# Nanobody substitutions against an Asp23/Gls24 family protein

The target is an Asp23/Gls24 family envelope stress response protein from a Dermatophilaceae bacterium.

Target sequence: MTRELPSAETVDVIRAAVLGVPGVAGLHAGAYGEAATHFPGRSVPGVQVRPEGASVHLVLAWGAPAEATASEVRAVVSRITDRPVDVVIEDVAGPAGPMMGEDSGP

Starting nanobody, numbered sequentially along the chain: QVQLQESGGGLVQPGGSLRLSCAASGSSFSIFIMGWYRQVPGKERELVATISNYLIIQFADSARGRFTISRGNAKNTVYLQMNNLKPEDTAVYYCWSLPNSPSGRLTWGQGTQVTVSS

Folding the sequences together gives this model.
Amino acid sequence: MTRELPSAETVDVIRAAVLGVPGVAGLHAGAYGEAATHFPGRSVPGVQVRPEGASVHLVLAWGAPAEATASEVRAVVSRITDRPVDVVIEDVAGPAGPMMGEDSGP
Amino acid sequence: QVQLQESGGGLVQPGGSLRLSCAASGSSFSIFIMGWYRQVPGKERELVATISNYLIIQFADSARGRFTISRGNAKNTVYLQMNNLKPEDTAVYYCWSLPNSPSGRLTWGQGTQVTVSS
Repeated sequence: MTRELPSAETVDVIRAAVLGVPGVAGLHAGAYGEAATHFPGRSVPGVQVRPEGASVHLVLAWGAPAEATASEVRAVVSRITDRPVDVVIEDVAGPAGPMMGEDSGP
Repeated sequence: QVQLQESGGGLVQPGGSLRLSCAASGSSFSIFIMGWYRQVPGKERELVATISNYLIIQFADSARGRFTISRGNAKNTVYLQMNNLKPEDTAVYYCWSLPNSPSGRLTWGQGTQVTVSS
């Protein structure tokens, strides 16, 4: 049988895996919040899973190699979902230190 | 095929501590990320904590500040230290892993019961 994780569990695992890749500073819901998955009482920015493919919208860490980071994210997510994966870098985090606040996590 | 073996669950009073362990075996591939999921009676399953092979860690908001997660020197063991336990932490805790296998298989353990009760 093909892997049949419930949608919420699949999205949560994808989020954790993406944030587990060096060079990812966070996930990004897009300029208008359009790139997210919504559940009762919460949402997961930057992760969408559809029958035809999955997408990840991320914030790249300062100085991280964009192509290599996106490539690893795509590889990891494709192992979870078994469908084509698009990776979109929406933003680049600023240098650590005088940042204006948290990027996407606590 | 990765096999996961959990241990460390049990009955504890509120404010107590438990340490869960999960060992992965049976794979020629390294493990990219391991973590813990829990099923609280009457609630959705919750991804509690994860740790990648790069030692990048995430926590659920409900666990942050009270739980810690670490990976053993052998790299295929994960530990969840749970402190200041509360009745709402009562759940079955499942270890899970994603290996660096080309086929991309998630693996779940059989679960270990944690009960926090006065």

None of these binders has been made or tested, and all structures and binding effects are computed predictions.

## Trial 1: S52Y

The binder's Ser52, in CDR2, lies against the target's Gly20 and hydrogen-bonds to its backbone. With tyrosine here, predicted binding is greatly reduced, and the model finds no reliable complex. Glycine lets a partner approach the main chain closely, so a space that suits serine probably cannot hold an aromatic ring.

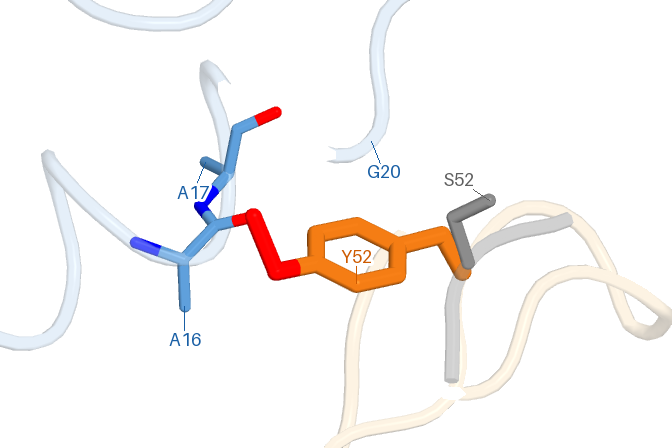
S52Y near target Ala16, Ala17 and Gly20, with the old side chain in gray, the new one in orange and target residues in blue. Here and below, any dashes link polar atoms that lie close in one sampled model; a bond that most other predictions lack is treated as absent in the text.

## Trial 2: F32V + I56T + S103D

Phe32 in CDR1 covers the target's Ala17, Val21 and Val76, Ile56 in CDR2 rests on target Gly20 and Pro22, and Ser103 in CDR3 has no lasting contact. The variant is far less likely to bind, by the model. Its placement is too uncertain to show contacts. Reduced hydrophobic surface at positions 32 and 56 is a plausible cause, though the added charge may also matter.

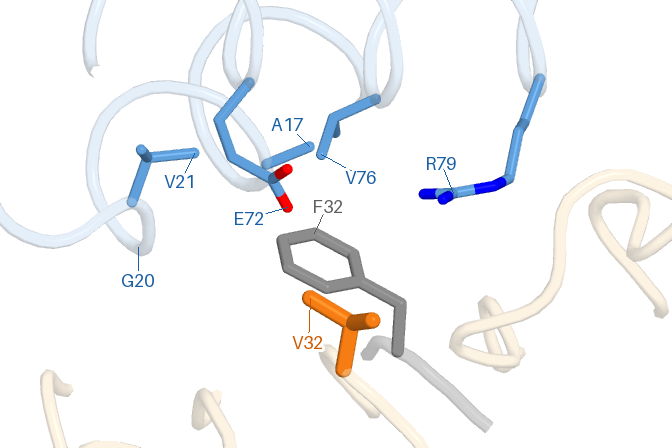
F32V among target Ala17, Val21 and Val76.

## Trial 3: Q58I + L98M + N100Y

Gln58 in CDR2 contacts the target's Leu19, while in CDR3 Leu98 meets target Ile80 and Asn100 grazes target Arg79. The result is a large predicted loss. No dependable pose emerges, so the cause cannot be traced to any one substitution.

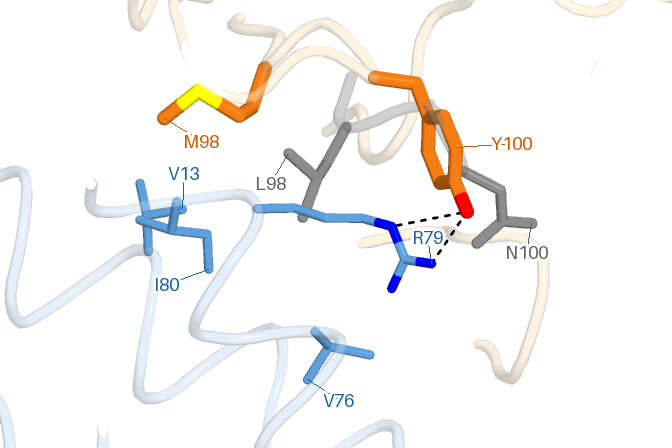
L98M and N100Y near target Val76, Arg79 and Ile80.

## Trial 4: Y54W + G104N

Tyr54 in CDR2 lies against the target's Pro22 and Glu72 and hydrogen-bonds to the latter. Gly104 in CDR3 only brushes target Arg79. This pair is predicted to bind much worse, and the model cannot place it with confidence. Tryptophan lacks the hydroxyl that reaches Glu72, and asparagine restricts the backbone more than glycine does. Either could be responsible.

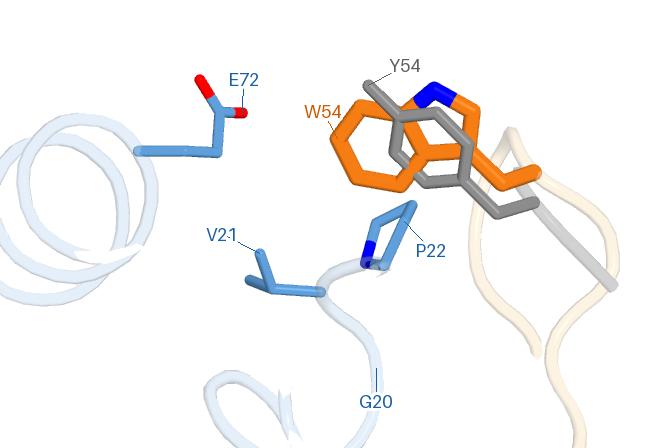
Y54W beside target Pro22 and Glu72.

## Trial 5: I56D + L98I + L106Y

Ile56 sits on the target's Gly20 and Pro22, Leu98 on its Ile80, and Leu106, in CDR3, on its Leu5 and Val13. Predicted binding is reduced.

Ile98 contacts Arg79 and Ile80, and Tyr106 contacts Leu5 and Ile80 while forming a main-chain hydrogen bond with Arg79. The binder's Gln58 gains hydrogen bonds to target Arg15 and Ala16. However, Asp56 only skims target Leu19 and Gly20, and the binder's Ser52 loses its hold on Gly20. A carboxylate on this nonpolar loop may cost more than the new contacts return.

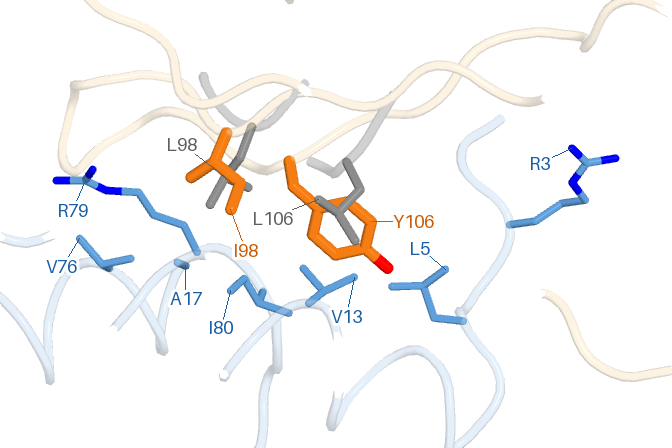
L106Y and L98I near target Leu5, Val13, Arg79 and Ile80.

## Trial 6: F32A + L106K

Phe32 spans the target's Ala17, Val21 and Val76, and Leu106 touches its Leu5 and Val13. A large predicted loss follows, with no trustworthy pose. Alanine removes the ring and lysine brings charge to a hydrophobic contact, so both may weaken the nonpolar interface.

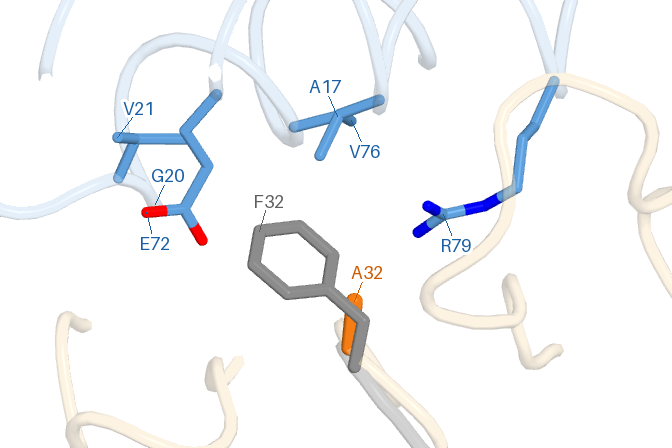
F32A near target Ala17, Val21 and Val76, with the variant laid onto the earlier design's pose.

## Trial 7: I33M + P102S

Ile33 in CDR1 contacts the target's Ala16, and Pro102 in CDR3 lightly touches its Arg79. The variant is more likely to bind, by the model, and replaces the starting design as the running best.

Met33 reaches both Ala16 and target Ala17, while Ser102 remains marginal. The binder's Gln58 now touches Ala16 and hydrogen-bonds to its backbone, and the backbone of its Asn100 bonds to Arg79. Flexible methionine may fit the shallow alanine surface better, and removing proline may let CDR3 settle, but the two effects are not separated.

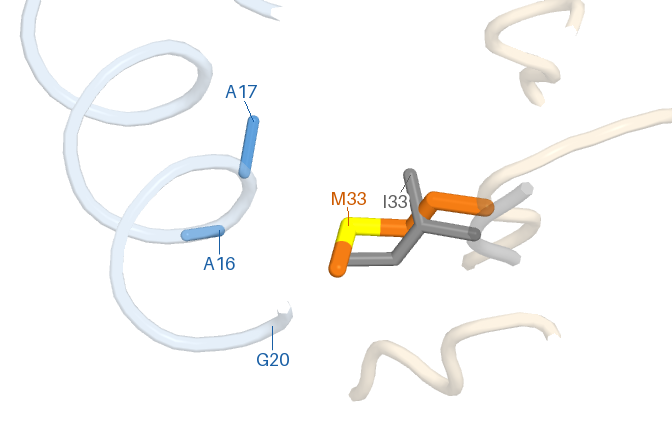
I33M beside target Ala16, Ala17 and Gly20.

## Trial 8: L98I

In the running best, Leu98 lies against the target's Arg79 and Ile80. Isoleucine alone brings a large predicted gain and is carried forward.

Ile98 keeps the same partners, and the differences appear elsewhere. The binder's Leu106 reaches Ile80, and its framework residues Tyr37 and Trp108 gain, respectively, a hydrogen bond to target Asp12 and contact with target Glu9. The binder's Arg105 is also no longer close to the like charge of target Arg3. Branching nearer the backbone may seat CDR3 more favorably. The same substitution was present in trial 5, where its companions may have masked the benefit.

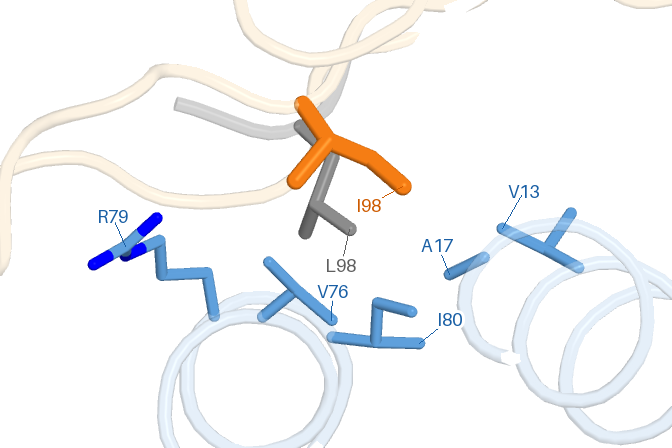
L98I among target Val13, Val76, Arg79 and Ile80.

## Trial 9: N53D + N100R + R105L

Asn53 in CDR2 makes no persistent contact, and Asn100 grazes the target's Arg79. Arg105 in CDR3 lies against Arg79 and forms a salt bridge with target Asp82. Predicted binding is improved, and all three substitutions enter the running best.

Asp53 stays clear of the target, Arg100 forms a salt bridge with target Glu72, and Leu105 rests on Arg79 and Asp82. The binder's Ile98 extends to target Val13. Along CDR3, Pro99 now presses against Arg79, and a backbone hydrogen bond from Ser102 replaces those from Pro99 and Ser101. Moving a positive charge away from Arg79 and toward Glu72 could explain the gain, although no substitution is isolated.

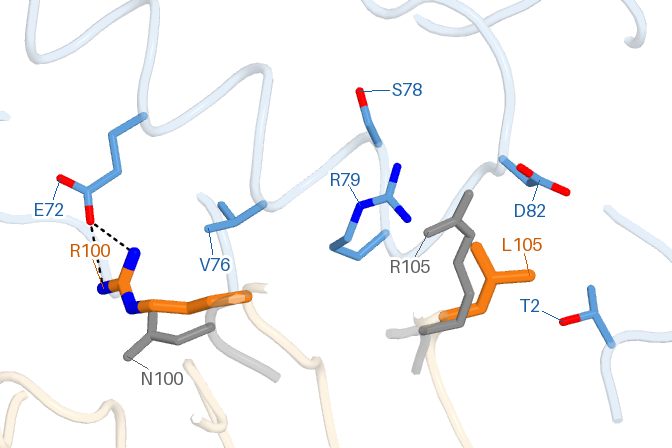
R105L and N100R near target Glu72, Arg79 and Asp82.

## Trial 10: T50P + I56P + G104V

Thr50 in CDR2 barely reaches the target's Ala16, Ile56 covers its Gly20 and Pro22, and the Gly104 backbone hydrogen-bonds to its Arg79. The combination is predicted to bind far worse.

Pro50 contacts Ala16, but Pro56 disengages and Val104 loses the hydrogen bond. The binder's Ser52 leaves Gly20 and its Phe32 leaves target Val21, losses that new framework contacts with target Glu9 and Pro40 do not offset. The prolines probably distort CDR2, and valine may constrain CDR3.

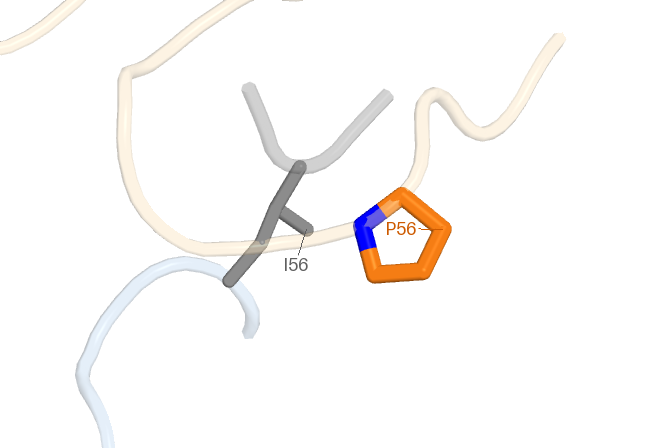
I56P, with the old binder laid onto the new pose and no target residue close enough to be drawn.

## Trial 11: F32W + R100K + L106F

Phe32 now contacts the target's Ala17, Gly20, Val21 and Val76, and Arg100 pairs with its Glu72. Leu106 touches target Val13 and Ile80 and shares a main-chain hydrogen bond with target Arg79. By the model, the variant is much less likely to bind.

Trp32 retains only Val21 and Val76, Lys100 bonds to Arg79 through its backbone but loses the salt bridge, and Phe106 gives up Val13. The binder's Tyr37 also loses its hydrogen bond to target Asp12. The larger rings may fit poorly, and lysine may lack the reach of arginine.

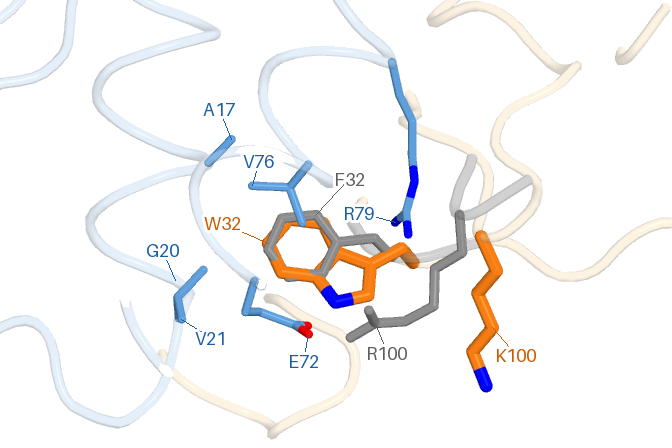
F32W and R100K near target Val21, Glu72, Val76 and Arg79.

## Trial 12: F32L + M33L

Phe32 covers the target's Ala17, Gly20, Val21 and Val76, and Met33 lies on its Ala16 and Ala17. Predicted binding is sharply reduced, and no convincing complex forms. Both positions remain nonpolar, which suggests that shape matters here as well as hydrophobicity.

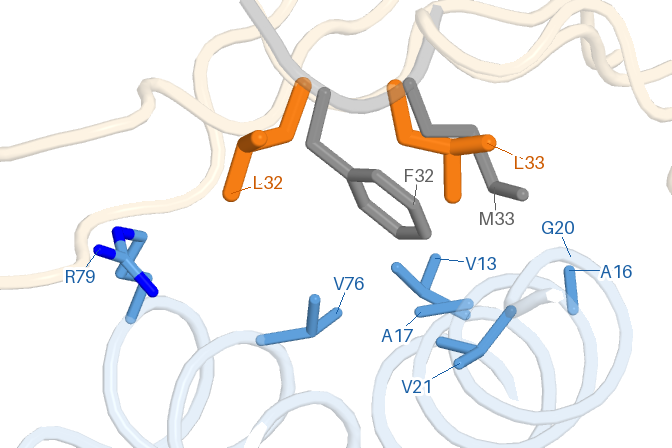
F32L and M33L near target Ala16, Ala17, Val21 and Val76.

## Trial 13: I56V + S102A

Ile56 touches the target's Gly20 and Pro22, and the Ser102 backbone hydrogen-bonds to its Arg79. Predicted binding is essentially unchanged, so the running best stays. Val56 keeps Gly20 but not Pro22, and Ala102 preserves the backbone bond. Neither the extra methyl group of isoleucine nor the serine hydroxyl appears essential.

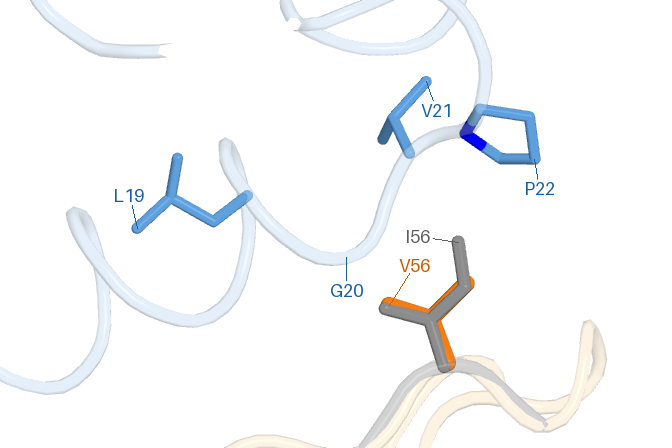
I56V beside target Gly20 and Pro22.

## Trial 14: T50P + I56V + L105V

Thr50 grazes the target's Ala16, Ile56 rests on its Gly20 and Pro22, and Leu105 lies against its Arg79 and Asp82. The outcome is a large predicted loss.

Pro50 meets Ala16, but Val56 loses steady contact and Val105 only brushes Arg79. The binder's Ser52 and Gln58 lose their hydrogen bonds to the target backbone. Because I56V was tolerated in trial 13, suspicion falls on the other substitutions. Both variants containing Pro50 detach Ser52 from Gly20, consistent with proline disturbing the strand that supports CDR2.

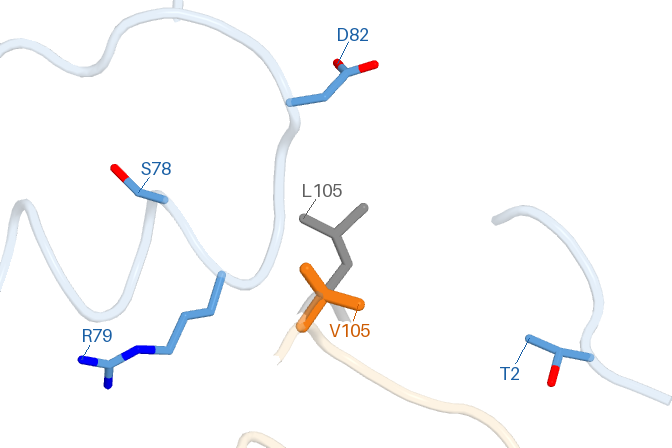
L105V near target Arg79 and Asp82.

## Trial 15: F32W + S52R + S103N

Phe32 contacts the target's Ala17, Gly20, Val21 and Val76, Ser52 hydrogen-bonds to the Gly20 backbone, and Ser103 lightly touches target Arg79. This variant is predicted to bind much worse.

Trp32 misses Ala17, and Asn103 has no stable contact. Arg52 keeps the Gly20 bond and reaches target Pro22, but the binder's Tyr54 loses both Pro22 and target Glu72. New contacts from binder Thr50, Ile57 and Gln58 do not compensate. As with tyrosine in trial 1, a large residue at position 52 may crowd the site, although Trp32 could share the blame.

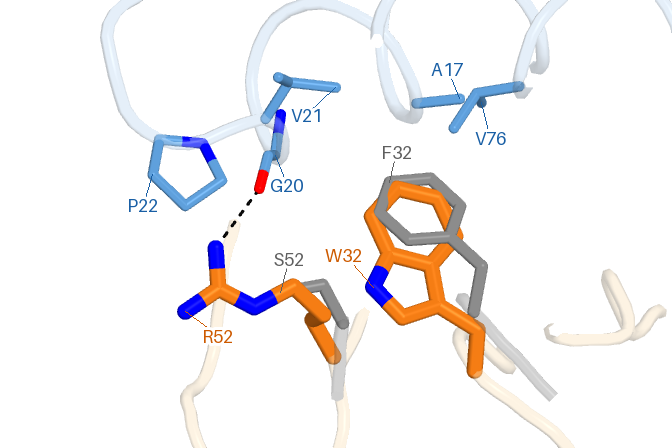
F32W and S52R near target Gly20, Val21, Pro22 and Val76.

## Trial 16: G104K

The Gly104 backbone hydrogen-bonds to the target's Arg79. With lysine in its place, the nanobody is less likely to bind, by the model.

Lys104 only grazes Arg79, which bonds to the backbones of binder Pro99 and Ser101. Farther away, the binder's Tyr37 loses its hydrogen bond to target Asp12, and its Gln58 no longer rests on target Ala16. Variants with asparagine or valine at position 104 also fared poorly, so the loop probably benefits from the flexibility of glycine. Lysine may add charge repulsion as well.

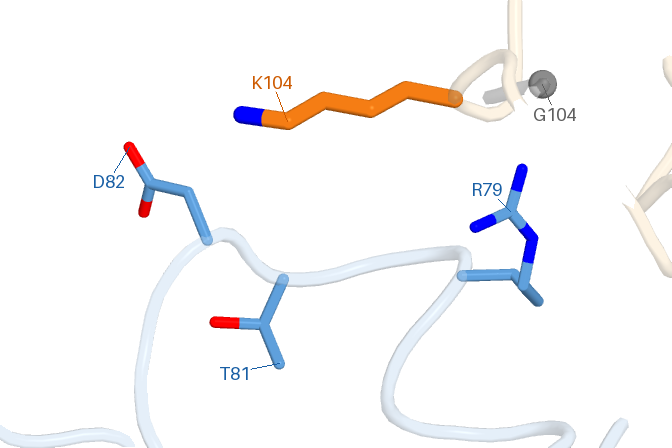
G104K near target Arg79, Thr81 and Asp82, with the old binder laid onto the new pose.

## The final design and what the target favors

The best design overall comes from trial 9 and carries I33M + N53D + L98I + N100R + P102S + R105L. It is predicted to bind far better than the starting nanobody, with a confidently modelled interface.

Final sequence: QVQLQESGGGLVQPGGSLRLSCAASGSSFSIFMMGWYRQVPGKERELVATISDYLIIQFADSARGRFTISRGNAKNTVYLQMNNLKPEDTAVYYCWSIPRSSSGLLTWGQGTQVTVSS

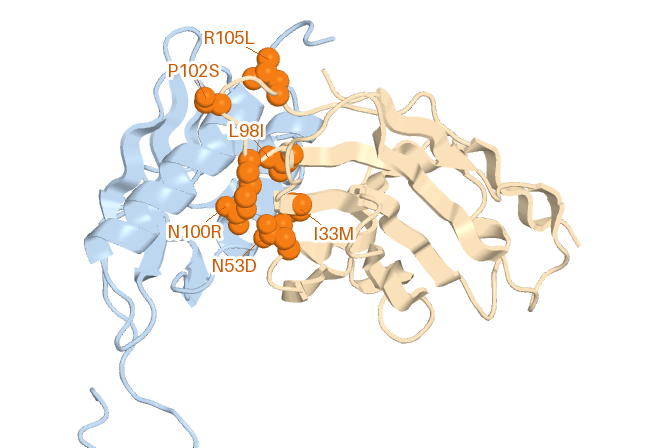
The whole final complex, with the target in pale blue, the binder in pale orange and side chains that differ from the start as orange spheres.

The predictions favor closely fitted nonpolar side chains over the target's helices. These include the binder's Phe32 on Ala17, Val21 and Val76, its Met33 on Ala16 and Ala17, and its Ile98 and Leu106 on Val13 and Ile80. Isoleucine at position 98 is the only benefit demonstrated by a single substitution. Every variant replacing Phe32 is predicted to bind far worse, though each also contains other changes.

At the target's Gly20 and Pro22, the model favors a small serine at binder position 52, tyrosine at 54 and isoleucine or valine at 56. Polar contacts border this core: binder Tyr54 and Arg100 engage target Glu72, and binder Gln58 bonds to the backbone of target Ala16. From the framework, Tyr37 and Arg45 engage target Asp12 and Glu9, while Leu47, Trp96 and Trp108 cover target Val13. Target Arg79 is held largely by the CDR3 backbone, with glycine favored at binder position 104, leucine accommodated at 105, and serine or alanine at 102.

The predictions argue against bulk at position 52 and replacement of Gly104. With less certainty, because the changes came in combinations, they also disfavor proline at 50 or 56 and charged side chains at the nonpolar contacts made by positions 56 and 106.